The target is RecX, a bacterial regulatory protein known for controlling the recombination protein RecA. The chain used here may be a single domain of it.

Target sequence: MSLDTGHDFEIAPGSVPAGLPAVGEVVPEPVLRALALAAERKQVARAVFAQLDRRLQPVARLRDRLQEQGYGDEAIADVLGQLAAKGIHSDRRYAEAFCRDRLLGRAVGRRYLVQKLREKRVDPGLAGEVAAEILDDDTEAELALAAAAARWARLRGANDQRALAKVVRFLIGRGFGPGVAQTAARRTRPAAAADS

The binder is a nanobody, and it sits on a site built mostly from helices. On the target's side there is a greasy strip containing Leu103, Leu104, Leu143, Leu145 and Ala146. Around it lie charged residues: Arg100 and Arg106 are positive, while Glu133, Asp136 and Glu142 are negative. Thr139 offers a small polar spot among them.

Starting binder sequence: QVQLQESGGGLVQPGGSLRLSCAASGFTSDILYMRWYRQAPGEEREFVAFIFVGLGLTNYADSVKGRFTISRDNGKNTLYLQMNSLKPEDTAVYFCVARLFSGRKSWGQGTQVTVSS

The predicted pose of the binder on its target:
């Protein structure tokens, strides 16, 4: 067993742990393979945590990077599976953090969030689940109303059908569904000057 | 976990003003939006005002636009509802609600507002 501290670990003849062969014995191939895989899993785990210290990443990108570094698929799958099972990292956790970050900066609908998560190679079913948990129908409708109101204010009093179409297109471009966008734009449309 | 506590309710004459507060504690960085609802006896709960925390975008029920203002003090994790030009129909128990990014909602206990001559 060799440590990354620059020291080799040697097994002295009288200190061999139970279940390990003595110095000079032939190591059975299954035992050698198991020891090599366990060591590789530790290296993979170290590499994953180093990447995640910099930023959260989708599982597909982590896998690509680990494969580029020369790690075997079995060790990669085992480590990523363990992290997902323990809730330490998964595409769900990534997707949740992604949606939080986007919603802090911009009014967007579920379609936008799903589209962006798919671009990151998150499973479309999972992306839909996470986006819907964060933006349920009522929450998305309220966000669309607020975004529409802010957009109308930028049109400096215009309230005709051309302006309405602009607000609808804006909301659709932000990932709100066409029905949600039309309802929000119409309900927030500035009133004409009062006739009384 | 987020805990909410409302305060600032009371009895006021028509045309008067009140300021409701909703103090949030716990994991307040996980809050996506906050709302005020109100409920009069025998009525269903009615939306009053809404704020997205990160963006500061707000929306109001038509019945309170121009009279009520929702705001938030980021440093104290407190949501406010400034209620001006109060009318008898504003009489209700007012609740604040926080919705977390996880989808969970936390409700306050409510504070009574009574507008009467």
């Amino acid at each position: 067993m060799s440590l990354d501290t620059g020291h080799d670990f040697e097994i002295a003849p009288g200190s061999v742990p139970a279940g390990l062969p003595a110095v000079g014995e032939v190591v059975p191939e299954p035992v050698l393979r198991a020891l090599a895989l366990a060591a590789e899993r530790k290296q993979v785990a170290r590499a994953v945590f180093a990447q995640l210290d910099r930023r959260l990443q989708p599982v597909a990108r982590l896998r690509d990077r680990l494969q580029e570094q020369g790690y075997g698929d079995e060790a990669i799958a085992d480590v990523l599976g363990q992290l997902a099972a323990k809730g330490i990292h998964s595409d769900r956790r990534y997707a949740e953090a992604f949606c939080r970050d986007r919603l802090l900066g911009r009014a967007v609908g579920r379609r936008y969030l799903v589209q962006k998560l798919r671009e990151k190679r998150v499973d479309p079913g999972l992306a839909g689940e996470v986006a819907a948990e964060i933006l349920d129908d009522d929450t998305e409708a309220e966000l669309a109303l607020a975004a529409a109101a802010a957009r109308w204010a930028r049109l400096r009093g215009a309230n005709d059908q051309r302006a309405l179409a602009k607000v609808v297109r804006f909301l659709i471009g932000r990932g709100f569904g066409p029905g949600v966008a039309q309802t929000a734009a119409r309900r927030t449309r500035p009133a004409a000057a009062a006739d009384s | 976990q987020v805990q909410l506590q409302e305060s600032g309710g009371g009895l006021v004459q028509p045309g008067g003003s009140l300021r409701l507060s909703c103090a949030a504690s716990g994991f307040t960085s996980d809050i996506l939006y906050m709302r005020w609802y109100r409920q009069a006896p025998g009525e269903e709960r009615e939306f009053v005002a809404f704020i997205f925390v990160g963006l500061g975008l707000t929306n109001y029920a038509d019945s309170v636009k121009g009279r009520f203002t929702i705001s938030r003090d980021n440093g104290k994790n407190t949501l406010y509802l400034q209620m001006n030009s109060l009318k008898p129909e504003d009489t209700a128990v007012y609740f604040c609600v926080a919705r977390l990014f996880s989808g969970r909602k936390s409700w306050g206990q409510g504070t009574q507002v009574t507008v009467s001559s």

Residues are numbered sequentially along each chain. In the starting model, the binder's first loop placed Asp30 in a salt bridge with the target's Arg100, and Arg35 in another with Glu142. The second loop laid Phe50, Phe52, Leu55 and Leu57 along the target's surface, and the third contributed Arg99 and Phe101. None of these nanobodies has been made or tested in a laboratory; the structures and the effects on binding are all computed.

## Variant 1: glycine 103 to tyrosine

We began in the binder's third loop. Gly103 has no side chain, and it only grazed the target's Glu133. The substitution put a large aromatic ring there.

It was predicted to weaken binding severely, so the starting design remained the working design. The model could not place Tyr103 reliably, so its contacts are unknown. A plausible reason is bulk: the ring may not have fitted where glycine did.

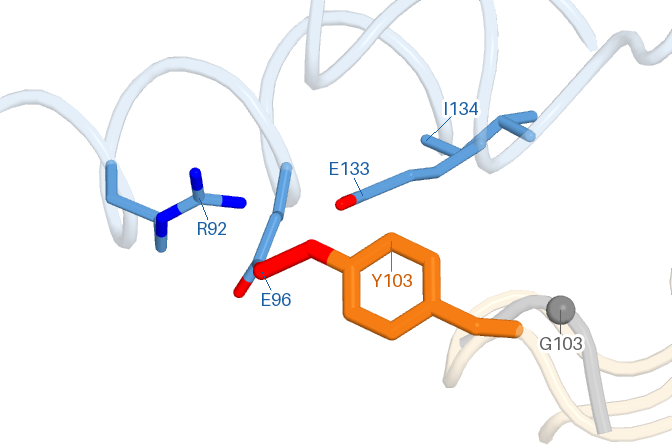
Glycine 103 to tyrosine, with the old side chain in gray, the new one in orange and the target's Arg92, Glu96, Glu133 and Ile134 in blue. In every panel, a dashed line is a polar contact in that particular model; the text goes by what most predictions agree on, which may be fewer bonds.

## Variant 2: asparagine 59 to aspartate

Next came the edge of the second loop. The binder's Asn59 made slight contact with the target's Glu142 and Leu145. Aspartate is almost the same size but carries a negative charge.

The variant was predicted to be deleterious, and the working design stayed unchanged. Asp59 had no dependable position in the model. The likely problem is charge, since the new side chain would sit near Glu142, which is also negative.

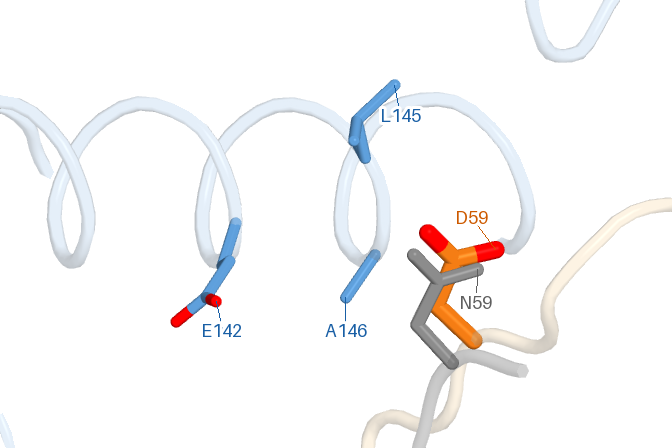
Asparagine 59 to aspartate, near the target's Glu142, Leu145 and Ala146.

## Variant 3: arginine 99 to threonine

The binder's Arg99, in the third loop, was one of the busiest residues in the interface. Its side chain hydrogen-bonded to the backbone of the target's Glu133 and Ile134, and formed a salt bridge with Asp136. Threonine is shorter and uncharged.

The substitution was predicted to be neutral, and it was not carried forward. Thr99 held no lasting contact with the target. Elsewhere, though, the binder's Tyr33 now touched Leu135, Phe50 reached Leu143 and Phe52 reached Arg106. Those gains may have offset the lost polar contacts.

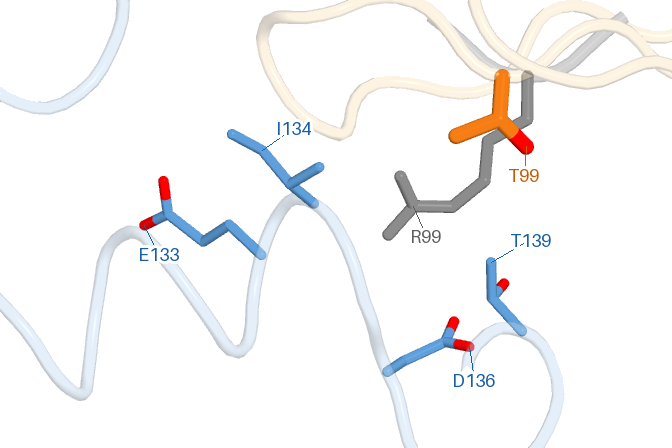
Arginine 99 to threonine, with the target's Glu133, Ile134, Asp136 and Thr139.

## Variant 4: arginine 99 to tyrosine

The same arginine, with the same hydrogen bonds and salt bridge, was then replaced by a bulky aromatic residue.

This time binding was predicted to weaken, and Arg99 stayed in the working design. The model gave no trustworthy placement for Tyr99. Losing the positive charge cannot be the whole explanation, because threonine lost it too. Tyrosine's greater bulk may have added to the cost.

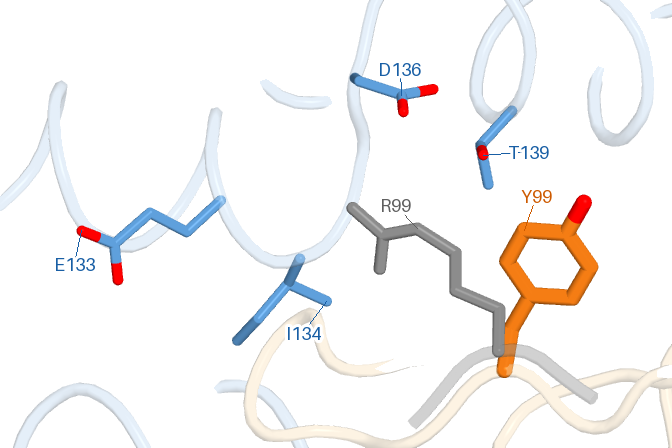
Arginine 99 to tyrosine, with the target's Glu133, Ile134, Asp136 and Thr139.

## Variant 5: serine 29 to glutamate

In the first loop, the binder's Ser29 used its backbone to hydrogen-bond with the target's Arg100. Glutamate brought a longer, negatively charged side chain next to that positive residue.

The variant was predicted to make no real difference, and the working design was kept. The backbone hydrogen bond to Arg100 was still there, and no new contact appeared from the glutamate side chain. That fits the outcome: the one contact at this position did not depend on the side chain.

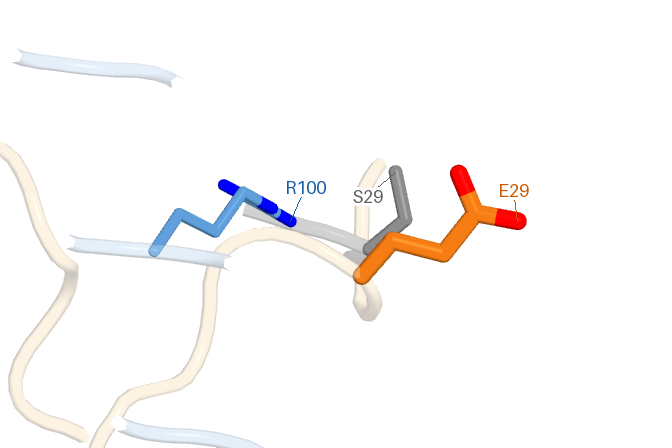
Serine 29 to glutamate, beside the target's Arg100.

## Variant 6: leucine 32 to lysine

The binder's Leu32, also in the first loop, lay close to the target's Leu103, Ile134 and Thr139, though its contacts were light. Lysine replaced this greasy side chain with a long, positively charged one.

The substitution was predicted to be strongly deleterious, and leucine stayed. Lys32 could not be positioned with confidence. The probable cause is polarity, because a charged group is poorly suited to a pocket lined by leucine and isoleucine.

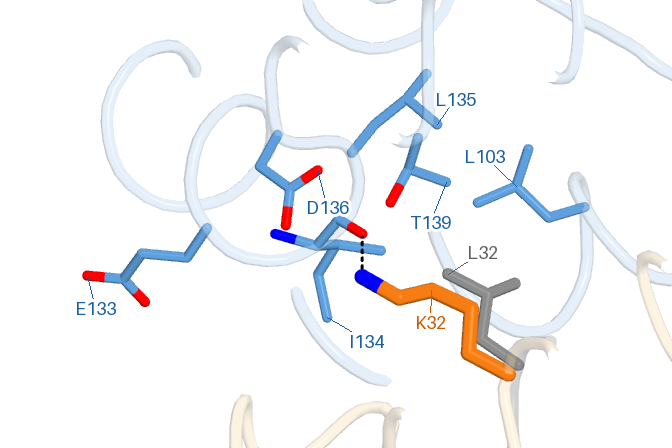
Leucine 32 to lysine, with the target's Leu103, Glu133, Ile134, Leu135, Asp136 and Thr139.

## Variant 7: arginine 99 to leucine

Back at position 99, the working design still had arginine, bonded to the backbone of the target's Glu133 and Ile134 and bridged to Asp136. Leucine offered a greasy side chain with no polar group at all.

Binding was predicted to weaken greatly, so the change was dropped. The model did not settle on a position for Leu99. Leucine can neither hydrogen-bond through its side chain nor pair with Asp136, which makes it a likely mismatch for this polar patch. Threonine, which was tolerated, is at least polar.

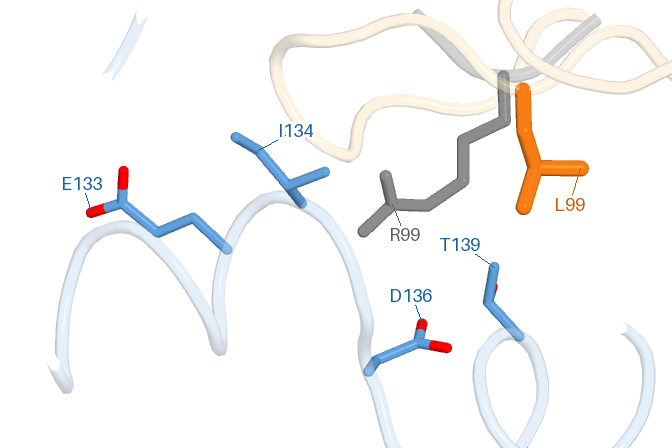
Arginine 99 to leucine, with the target's Glu133, Ile134, Asp136 and Thr139.

## Variant 8: phenylalanine 52 to threonine

In the second loop, the binder's Phe52 rested its aromatic ring against the target's Leu143. Threonine is much smaller and partly polar.

The variant was predicted to be deleterious, and Phe52 was retained. Thr52 had no clear location in the model. The simplest inference is that threonine was too small and too polar to replace the ring's greasy contact with Leu143.

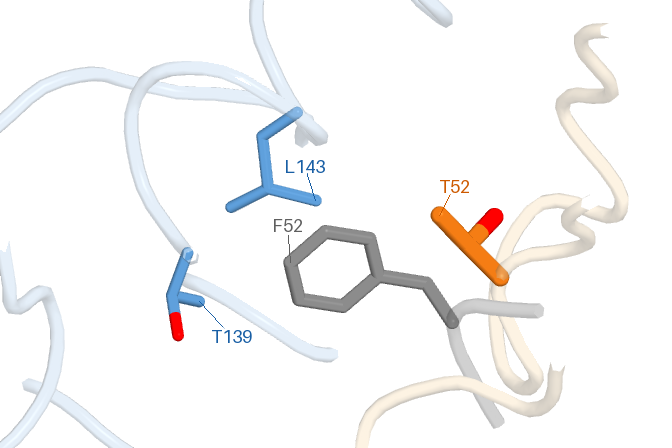
Phenylalanine 52 to threonine, with the target's Thr139 and Leu143.

## Variant 9: tyrosine 33 to valine

The binder's Tyr33, in the first loop, lay against the target's Thr139. Valine is smaller, and has neither the ring nor the hydroxyl group.

This substitution was predicted to strengthen binding by a large margin, and it became part of the working design. Val33 still touched Thr139. Around it, the binder's Arg35 gained a hydrogen bond to Thr139, Phe50 came to rest on Leu143 and Phe52 met Arg106. Perhaps the smaller side chain left room for its neighbors to settle closer.

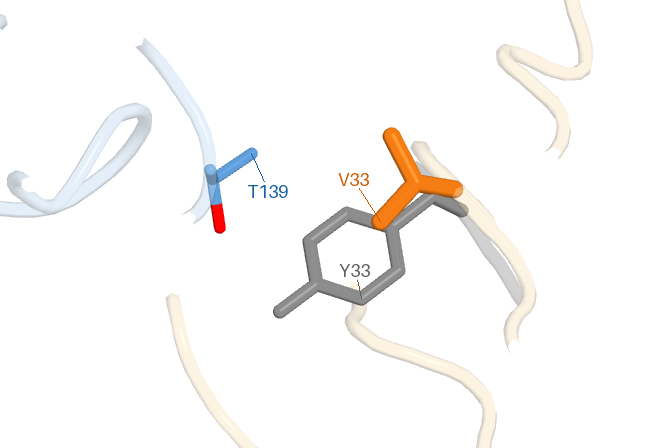
Tyrosine 33 to valine, beside the target's Thr139.

## Variant 10: asparagine 59 to leucine

With Val33 in place, position 59 came up again. In this working design, the binder's Asn59 lay against the target's Leu145 and Ala146. Leucine is similar in size but greasy instead of polar.

The variant was predicted to be beneficial, and Leu59 joined Val33 in the working design. The new side chain touched Glu142 and Leu145. The binder's Leu32 also gained contact with Ile134, while Arg35 lost some of its contact with Glu142, and Phe101 lost Leu104. A greasy residue probably suits Leu145 better than a polar one.

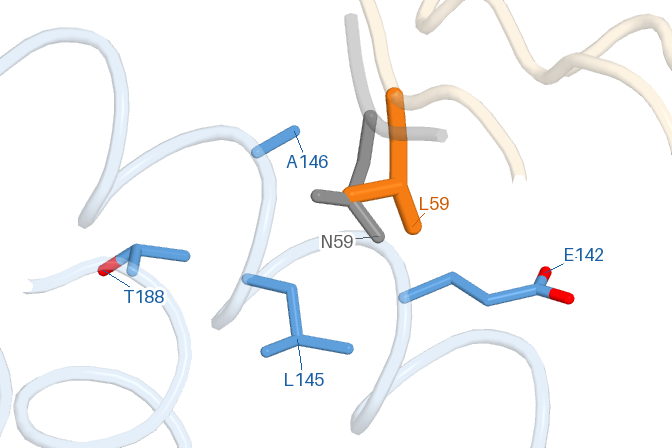
Asparagine 59 to leucine, with the target's Glu142, Leu145, Ala146 and Thr188.

## Variant 11: leucine 59 to methionine

The new Leu59, touching the target's Glu142 and Leu145, was now exchanged for methionine, which is also greasy but longer and more flexible.

Binding was predicted to stay about the same, so Leu59 was kept. Met59 leaned on Leu145 and Ala146. The binder's Phe52 gained Thr139 and Glu142, and Phe101 regained Leu104, but Leu32 lost Leu103 and Ile134, and Val33 lost Thr139. The even result may reflect how alike the two side chains are in polarity.

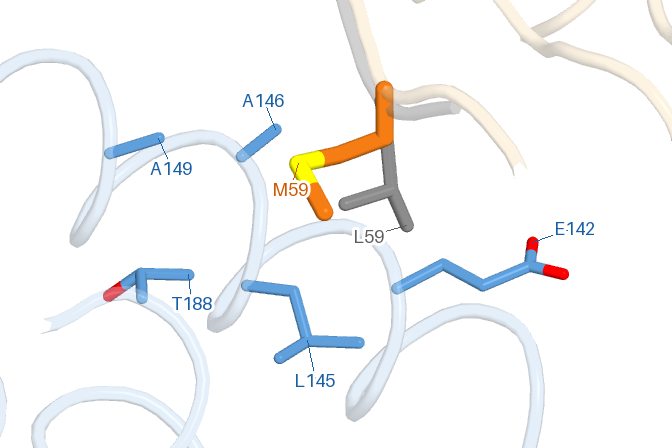
Leucine 59 to methionine, with the target's Glu142, Leu145, Ala146, Ala149 and Thr188.

## Variant 12: glycine 54 to leucine

The binder's Gly54, in the second loop, came only just within reach of the target's Leu103 and Leu104. Leucine would extend a sizable greasy side chain toward them.

The substitution was predicted to be deleterious, and glycine remained. Leu54 did make contact with Leu104, and Phe101 gained Ile134. Against that, the binder's Leu32 lost Leu103, Val33 lost Thr139 and Phe50 lost Leu143. Leucine may simply have been too large here, displacing contacts nearby.

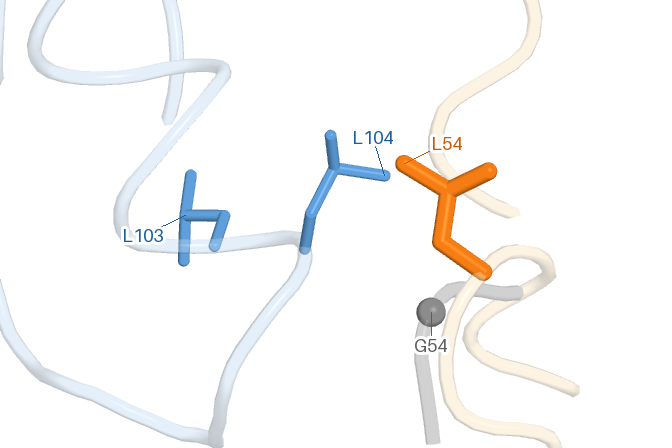
Glycine 54 to leucine, beside the target's Leu103 and Leu104.

## Variant 13: arginine 99 to aspartate

In the current working design, the binder's Arg99 bonded to the backbone of Glu133 and Ile134, bridged to Asp136, and also lay against Asp136 and Thr139. Aspartate reversed its charge.

The variant was predicted to weaken binding, and arginine held its place. Asp99 made a hydrogen bond to Thr139, but the arginine's other contacts were gone, and Val33 no longer touched Thr139. The likely reason is repulsion, with a negative side chain now facing the target's Glu133 and Asp136.

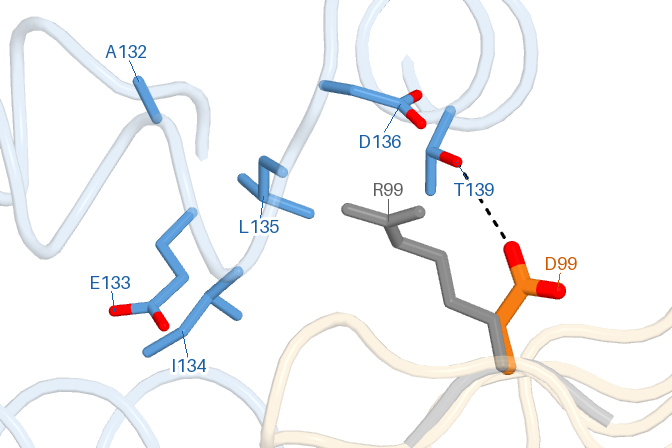
Arginine 99 to aspartate, with the target's Ala132, Glu133, Ile134, Leu135, Asp136 and Thr139.

## Variant 14: glycine 54 to alanine

Gly54 was still in the working design, just brushing the target's Leu103 and Leu104. Alanine adds a single methyl group.

This variant was predicted to be beneficial, and Ala54 was carried forward with Val33 and Leu59. Ala54 rested on Leu104. The binder's Arg99 gained a hydrogen bond to Thr139 and Phe101 regained Leu104, though Leu57 lost Ala146. Alanine seems to add a little greasy contact without leucine's bulk.

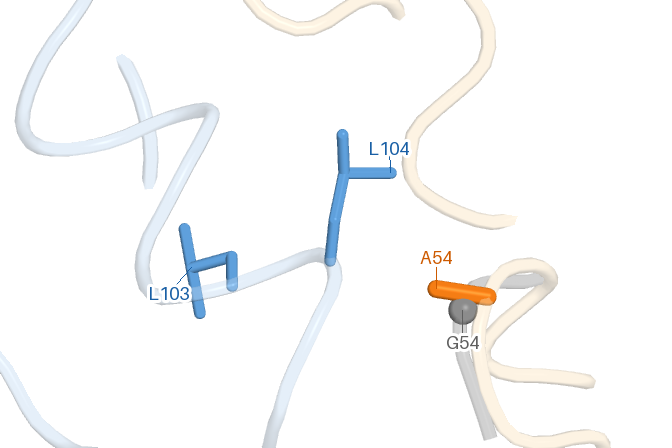
Glycine 54 to alanine, beside the target's Leu103 and Leu104.

## Variant 15: lysine 105 to glutamine

The binder's Lys105, late in the third loop, had no lasting contact with the target. Glutamine removed its positive charge.

The substitution was predicted to be neutral, and lysine was kept. Gln105 did not touch the target either. Arg99 lost its hydrogen bond to Thr139, yet the prediction hardly moved, and the contacts do not explain why.

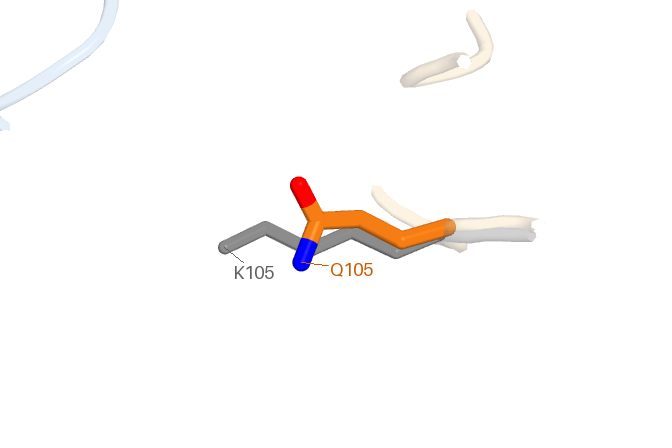
Lysine 105 to glutamine, with no target residue close enough to be drawn.

## The final design

The best design was therefore the one from variant 14, with Val33, Ala54 and Leu59. It was predicted to bind far better than the starting nanobody.

Final binder sequence: QVQLQESGGGLVQPGGSLRLSCAASGFTSDILVMRWYRQAPGEEREFVAFIFVALGLTLYADSVKGRFTISRDNGKNTLYLQMNSLKPEDTAVYFCVARLFSGRKSWGQGTQVTVSS

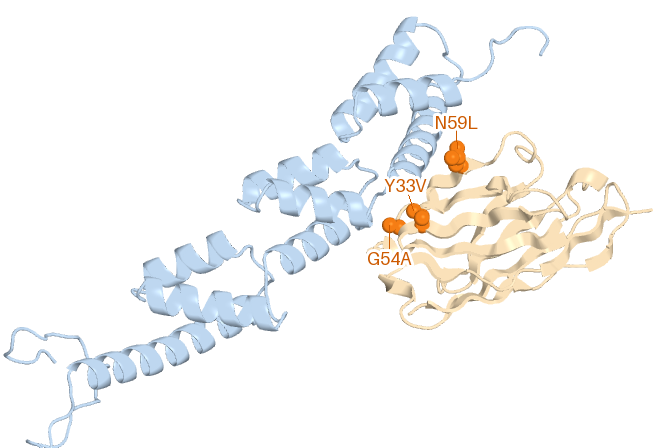
The whole final complex, with the target in pale blue, the binder in pale orange and the side chains that differ from the start as orange spheres.

## What this target wants from a binder

The predictions favor greasy side chains along the target's leucine-rich strip, each sized to its place. Position 52 favored phenylalanine over threonine, and position 32 leucine over lysine. Position 59 took leucine or methionine, but not aspartate. Position 33 favored compact valine over tyrosine, and position 54 favored alanine over both glycine and leucine.

At position 99, facing Glu133 and Asp136, arginine is the safest choice. Threonine looked equal in the starting design, so the charge may not be essential, but tyrosine, leucine and aspartate all fared worse. Asp30 and Arg35 pair with the target's Arg100 and Glu142, and Phe50, Leu55 and Phe101 add greasy contact. None of those five was varied, so their importance is inferred from contacts alone.

What to avoid is bulk at 54 and probably at 103, a charge at 32, and negative charge at 59 or 99. Positions 29 and 105 each tolerated the one change tried.